The target is a RiboL-PSP-HEPN domain-containing protein from Mycobacteriales.

Target sequence: MTGPVRSLYEDYRGLVEDLKDRSPSGLAALNRTYHKVILVAAASSLENQVKRVIESMFREHGRDELSFFVADRVMSRGYHQLFDWNNEKAKILFSSFGPGCAKLFEQTLKNDNEFNKEHFAFMRLGKLRNMLVHRDYATYALDETPDELYELYRLAVLFPGRFEGIIFTSTPDTK

Starting binder: MDVVELLDLFPAVIQRLVDAKYRGQSLNFRLSDLLGDDDDDLADFDIDFDGFDDDEEFVESIVKIQRVFVKPIRKVLKKQS

Structure prediction before any mutation:
Amino acid sequence: MTGPVRSLYEDYRGLVEDLKDRSPSGLAALNRTYHKVILVAAASSLENQVKRVIESMFREHGRDELSFFVADRVMSRGYHQLFDWNNEKAKILFSSFGPGCAKLFEQTLKNDNEFNKEHFAFMRLGKLRNMLVHRDYATYALDETPDELYELYRLAVLFPGRFEGIIFTSTPDTK
Amino acid sequence: MDVVELLDLFPAVIQRLVDAKYRGQSLNFRLSDLLGDDDDDLADFDIDFDGFDDDEEFVESIVKIQRVFVKPIRKVLKKQS
């Protein structure tokens, strides 16, 4: 996995190694706020990824015009309403595609341990980002470390890749 | 500037980016003015936004600012070696 979140995390790890034997006060300063930087970058990067995945699904299973409509009217200003961040559940998104998709989502959560971990990590990062940006960023107490947030990100980045399999291959056996 | 001061300044700059993205505040400053710079490779870096409408621009701005701050931090640490 490459990209800006990995770059931020690798720089963090390098700074920790440089500081821990030379500047304990510098290490403390790094750890006071860098977790918030990782969080904001990770959540925003995941938002971009979900937008691209959903728009692509409408293009591939429909038409360019449907993808344009979804991008403009749904994803640009409605992204955060696609998920139940407070309860950390993505079921609402899949329910929007019909009860069959919601049912398959719940079955996949129960039966696929990796999907369960990916879903938790994605929803956790989104909830944390909403708390951070809708409260006072400087004073919000974020308990997760940069290492913990990056591990959540490594799992969360796999979650949008599951969407198509649940939404478009859950064809009911009614036919 | 010492390592601690640089590491405290970075989150303050990111706070300004968050405010521009999520609260519609204007963001205008020159990082060379904040860092007291004397390195042309880190030359004037202006941040001048009326806000962010694009998540890609926002994330890229975070990375760009980080690169501006990480270099002087590591340079100071190397001088202390």

All structures and outcomes here are computed predictions, not experimental measurements.

The first variant is Y22I. The binder's Tyr22, in helix 1, hydrogen bonds to target Arg129 and packs against Val133. The result is inferior by the score, with no reliable binding pose. Isoleucine offers arginine no polar partner, which may be the problem.

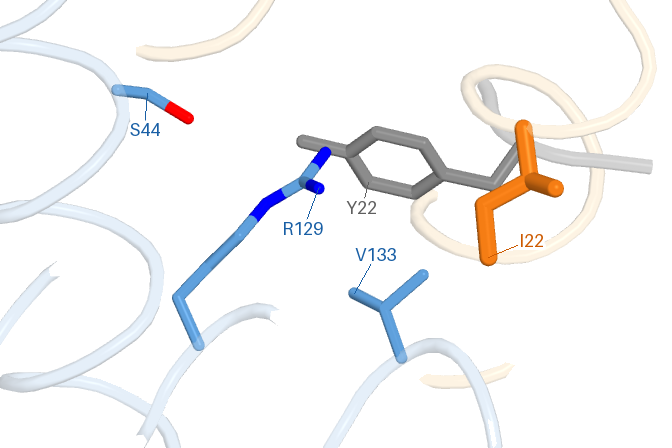
Y22I beside target Arg129 and Val133, with the old side chain gray, the new one orange and target residues blue. These views use one predicted model apiece and draw its polar contacts as dashes; the discussion ignores those that don't recur across predictions.

R23E reverses the charge of the neighboring arginine, which hydrogen bonds to the target backbone at Val133 and Arg135. The score is about level, so the incumbent, still the starting design, stays. Glu23 makes no consistent contact, suggesting those bonds contribute little.

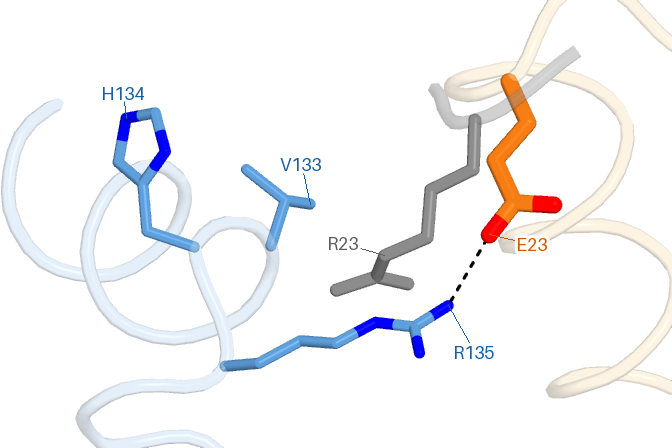
R23E near target Val133, His134 and Arg135.

E56Q and I73L come together in helix 3, where Glu56 forms a salt bridge with target Arg52 and Ile73 grazes target Leu15. By the score, the pair is inferior. Its placement is uncertain, and the effects of lost charge and altered shape cannot be separated.

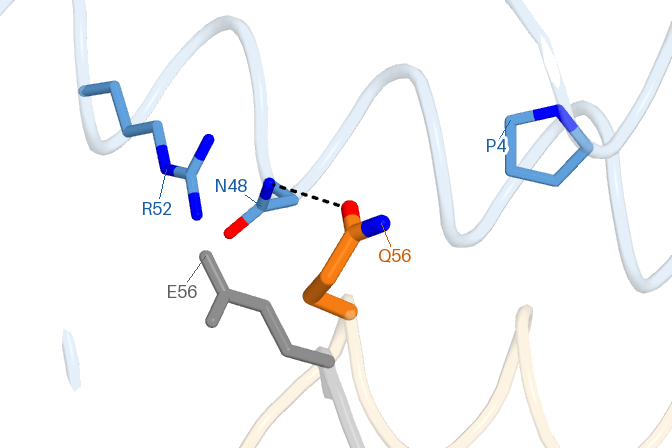
E56Q with target Asn48 and Arg52.

F58S and V59A shrink two helix 3 residues: Phe58 lies against target Val40 and Ser44, and Val59 against Pro4 and Ser44. This variant is inferior by the score and finds no dependable pose. Removing so much hydrophobic bulk probably leaves the patch underfilled.

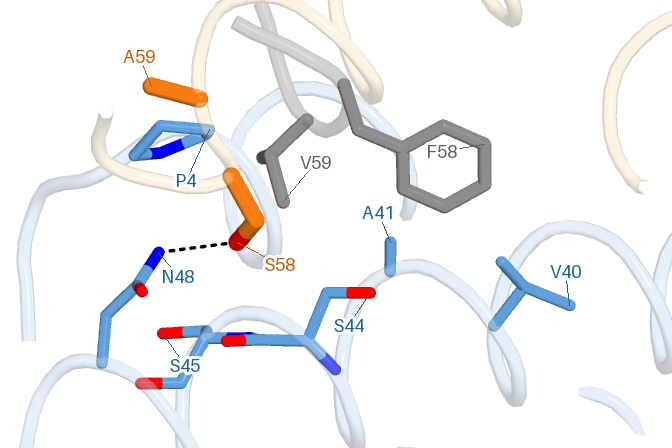
F58S and V59A facing target Pro4, Val40 and Ser44.

Next are D55Q and L77R. Asp55 pairs with target Lys51 but also presses against the like-charged Glu47. Leu77, far along the same helix, packs on target Asp18 and Leu19, and its backbone hydrogen bonds to Arg22. The combination proves inferior by the score, without a clear pose. Placing one arginine near another could be unfavorable, though neither mutation is isolated.

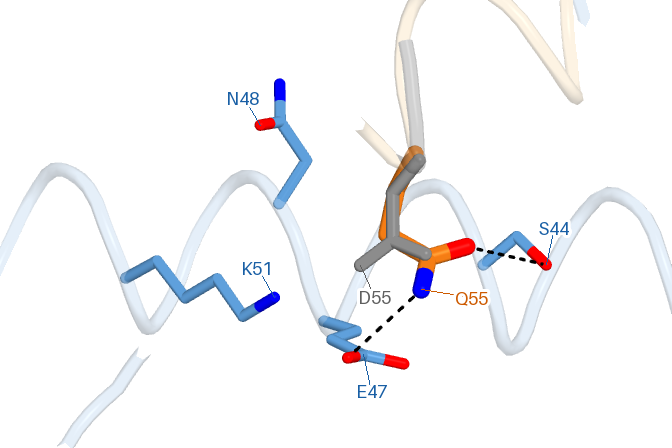
D55Q near target Glu47 and Lys51.

E56P removes the salt bridge to target Arg52. The score is essentially unchanged, and the incumbent remains. Pro56 rests on target Asn48, while the binder's Asp55 stops packing against Glu47. The bridge looks dispensable, and proline is probably tolerated because it sits near the start of the helix.

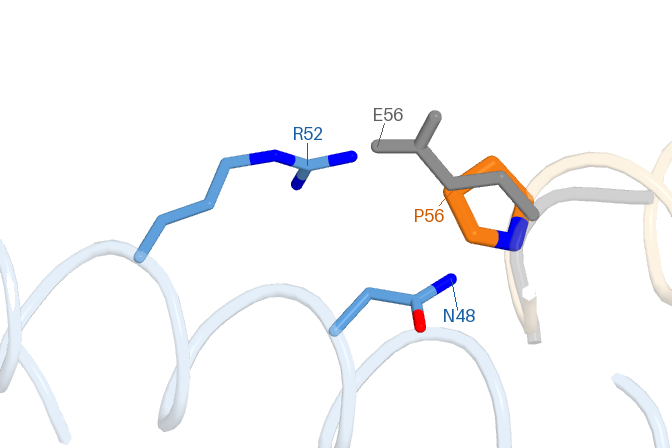
E56P with target Asn48 and Arg52.

L77M alone changes the leucine lying on target Asp18 and Leu19. It comes out inferior by the score, and its pose is unresolved. Methionine is also hydrophobic, so leucine's particular branched shape may matter.

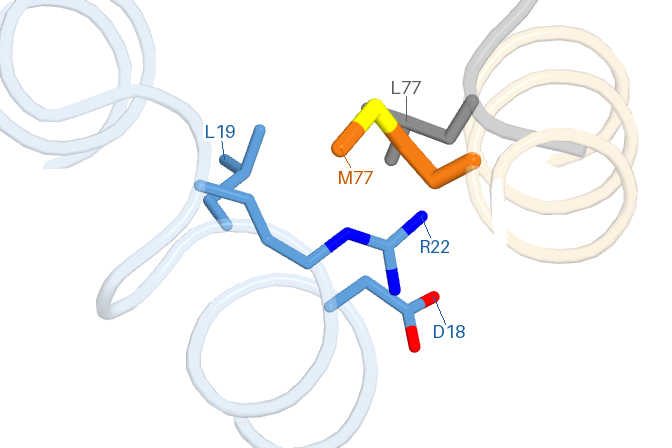
L77M beside target Asp18, Leu19 and Arg22.

V63P replaces a valine in the middle of helix 3 that touches target Pro4. The variant is far inferior by the score, with no trustworthy pose. A proline here breaks the helix's backbone hydrogen bonding and likely distorts the binding face.

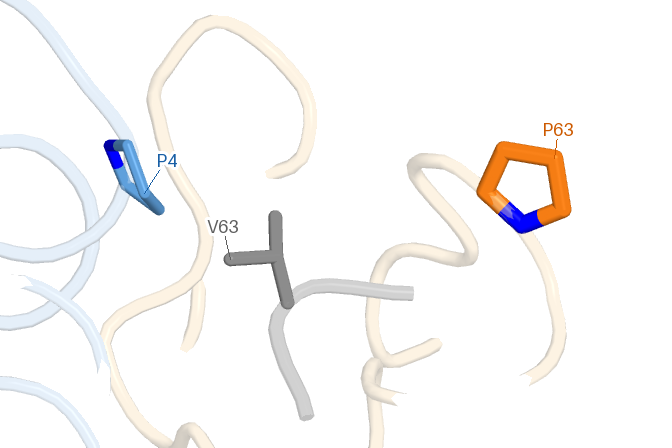
V63P near target Pro4, with the variant laid onto the earlier design's pose.

Q15A trims a helix 1 glutamine that packs on target Tyr137 and hydrogen bonds to the backbone of Ala138. This one is superior by the score and becomes the incumbent. Ala15 keeps the tyrosine contact without the hydrogen bond. Plausibly, a small, helix-favoring residue serves better here than a flexible polar one.

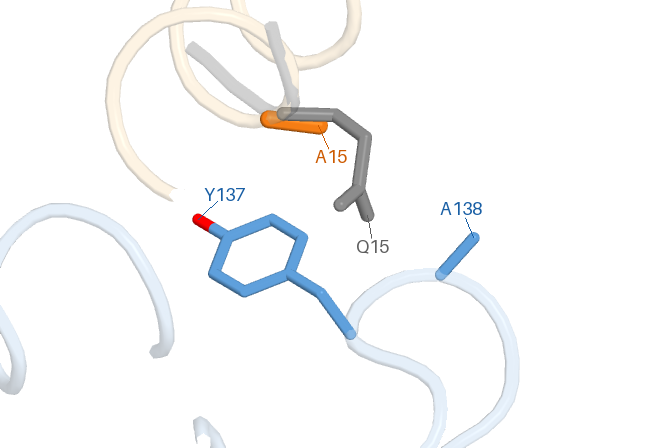
Q15A against target Tyr137 and Ala138.

R74K and L77I are both conservative. Arg74 forms a salt bridge with target Asp18, and Leu77 now packs on Asp18, Leu19 and Arg22. By the score, the variant is far inferior. Lys74 only brushes Asp18. Ile77 keeps Leu19 and Arg22, with a backbone hydrogen bond to the latter, but loses Asp18, and the binder's Leu7 leaves Leu19. The weaker hold on Asp18 may explain the drop.

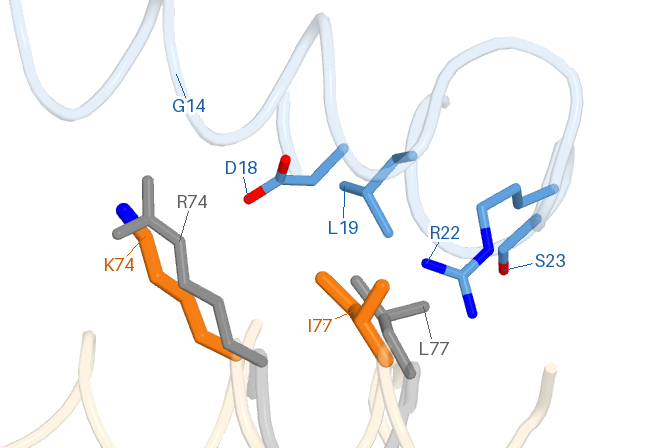
R74K and L77I around target Asp18, Leu19 and Arg22.

R74H changes only the arginine paired with target Asp18. It too is far inferior by the score, and no credible pose emerges. Histidine is shorter and mostly neutral, so, as with lysine, arginine's reach and two-pronged hydrogen bonding seem to be missed.

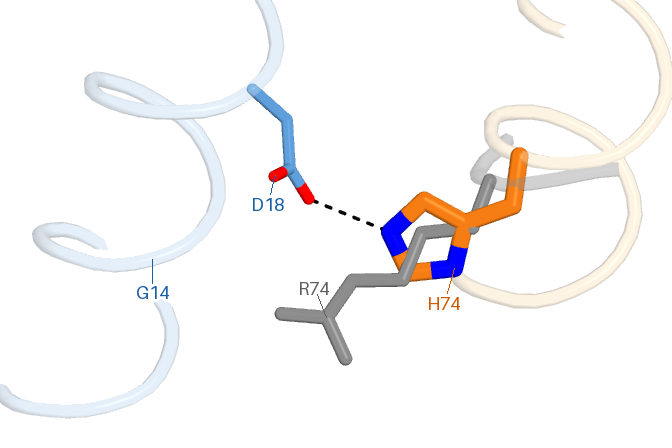
R74H near target Gly14 and Asp18.

A15D and L77P alter the alanine on target Tyr137 and the leucine on Asp18, Leu19 and Arg22. The outcome is far inferior by the score, with the placement uncertain. A charge against an aromatic ring and a proline within a helix are both plausible causes.

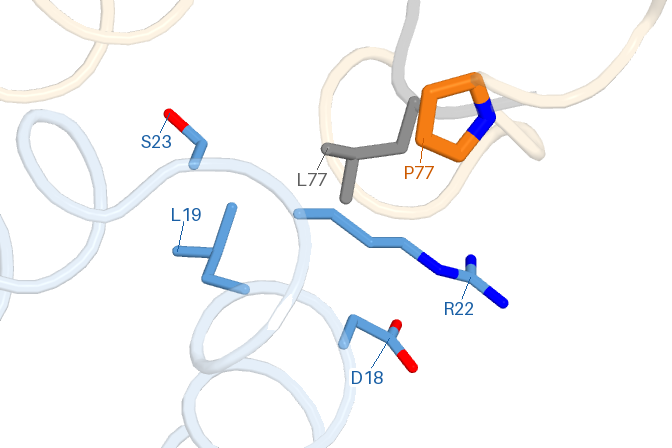
L77P beside target Asp18, Leu19 and Arg22.

K78W and S81Y add aromatics at the binder's C-terminal end, where Lys78 skims target Arg22 and the loop residue Ser81 has no lasting contact. This pair is far inferior by the score. Both rings merely graze Arg22, and the binder's Leu7 loses Leu19, but these small changes do not explain so large a drop.

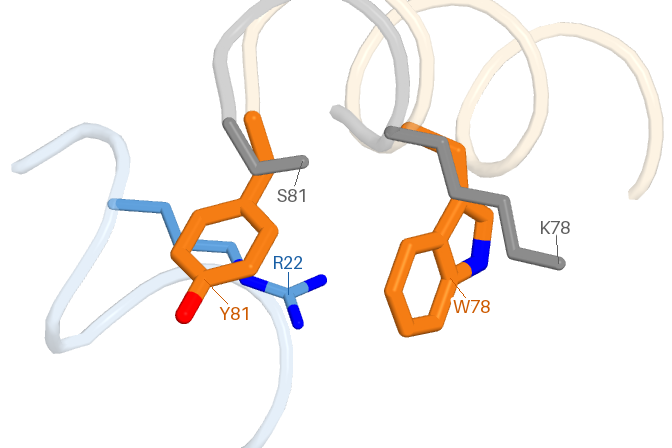
K78W and S81Y near target Arg22.

R67F and S81L replace a helix 3 arginine that hydrogen bonds to target Ser7, along with the unengaged terminal serine. The variant ends up far inferior by the score and lacks a convincing pose. Phenylalanine cannot make that bond, although Leu81 may share the blame.

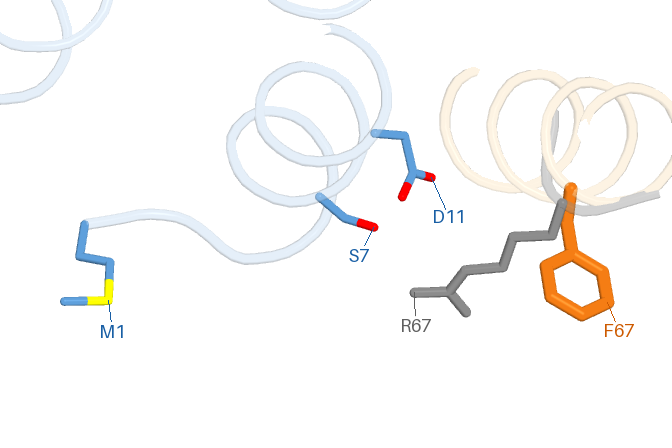
R67F with target Met1, Ser7 and Asp11.

P11N and D55N change a helix 1 proline resting on target Thr33 and the aspartate beside target Glu47 and Lys51. Together they are superior by the score, and both join the incumbent. Asn11 still packs on Thr33, while Asn55 gives up the Lys51 salt bridge and hydrogen bonds to Glu47. The binder's Val4 and Leu7 gain target Ala29. Leu7 loses Leu19, and binder Tyr22 and Gln66 lose hydrogen bonds to Ser44 and Tyr34, respectively. A more regular helix, relief of charge repulsion, or both could account for the gain.

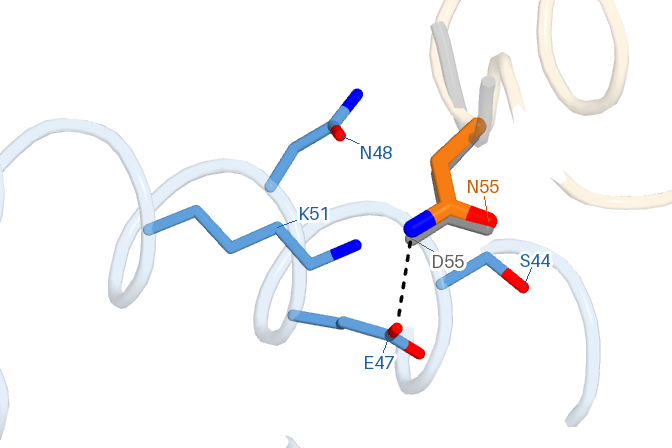
D55N among target Ser44, Glu47 and Lys51.

Y22E and Q66V replace the tyrosine touching target Arg129 and Val133 and a helix 3 glutamine packed against target Leu8, Asp11 and Tyr34. The variant is superior by the score and takes over as incumbent. Glu22 forms a salt bridge with Arg129 and keeps Val133, and Val66 retains all three neighbors. Binder Val18 and Val59 lose contact with Val133 and Ser44, respectively. Glutamate supplies the polar partner that isoleucine could not, and valine may suit the partly hydrophobic site, but neither can be credited alone.

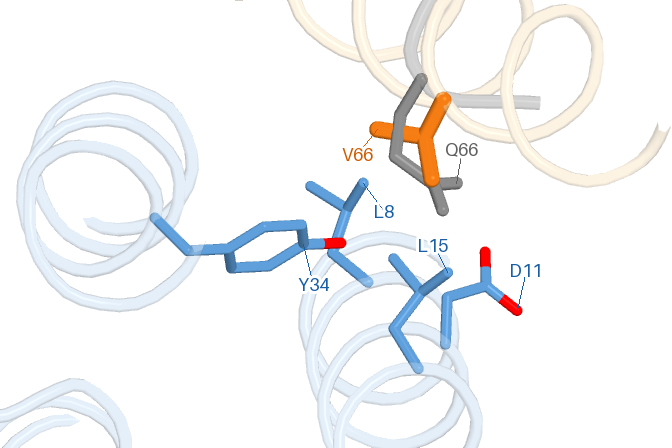
Q66V facing target Leu8, Asp11 and Tyr34.

The best design carries P11N, Q15A, Y22E, D55N and Q66V. It is far superior to the start by the score, with a confidently predicted interface.

Final binder: MDVVELLDLFNAVIARLVDAKERGQSLNFRLSDLLGDDDDDLADFDIDFDGFDDNEEFVESIVKIVRVFVKPIRKVLKKQS

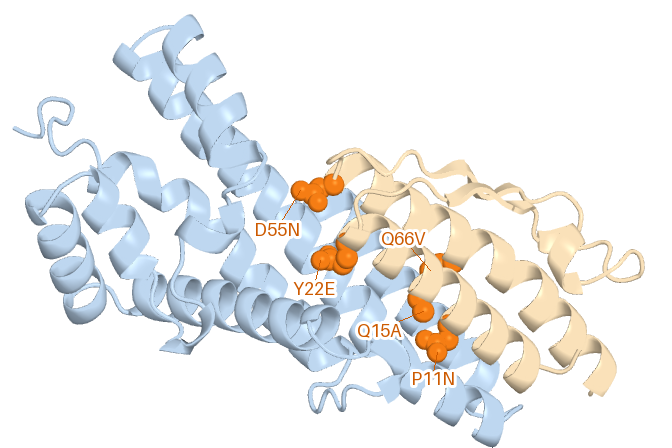
The final complex, with the target pale blue, the binder pale orange and the side chains that differ from the start as orange spheres.

For this target, the predictions favor two binder helices with a largely hydrophobic face. On helix 1, Leu7, Phe10, Ile14 and Val18 cover the target from Gly26 to Val37 and at Tyr137, though none was varied. On helix 3, Phe58, Val59, Ile62, Val63 and Val66 cover target Pro4, Leu8, Tyr34, Val40, Ala41 and Ser44.

The clearest single-position preferences are a small residue at 15 against target Tyr137, arginine at 74 for Asp18, and leucine at 77 beside Leu19. Position 22 appears to want a polar or acidic partner for Arg129. Asparagine at 11 and 55, valine at 66 and keeping Arg67 are supported only by paired mutations, while positions 23 and 56 seem tolerant.

The predictions argue against mid-helix prolines, shrinking 58 and 59 together, large hydrophobic additions at the C-terminus, and even conservative swaps at 74 and 77.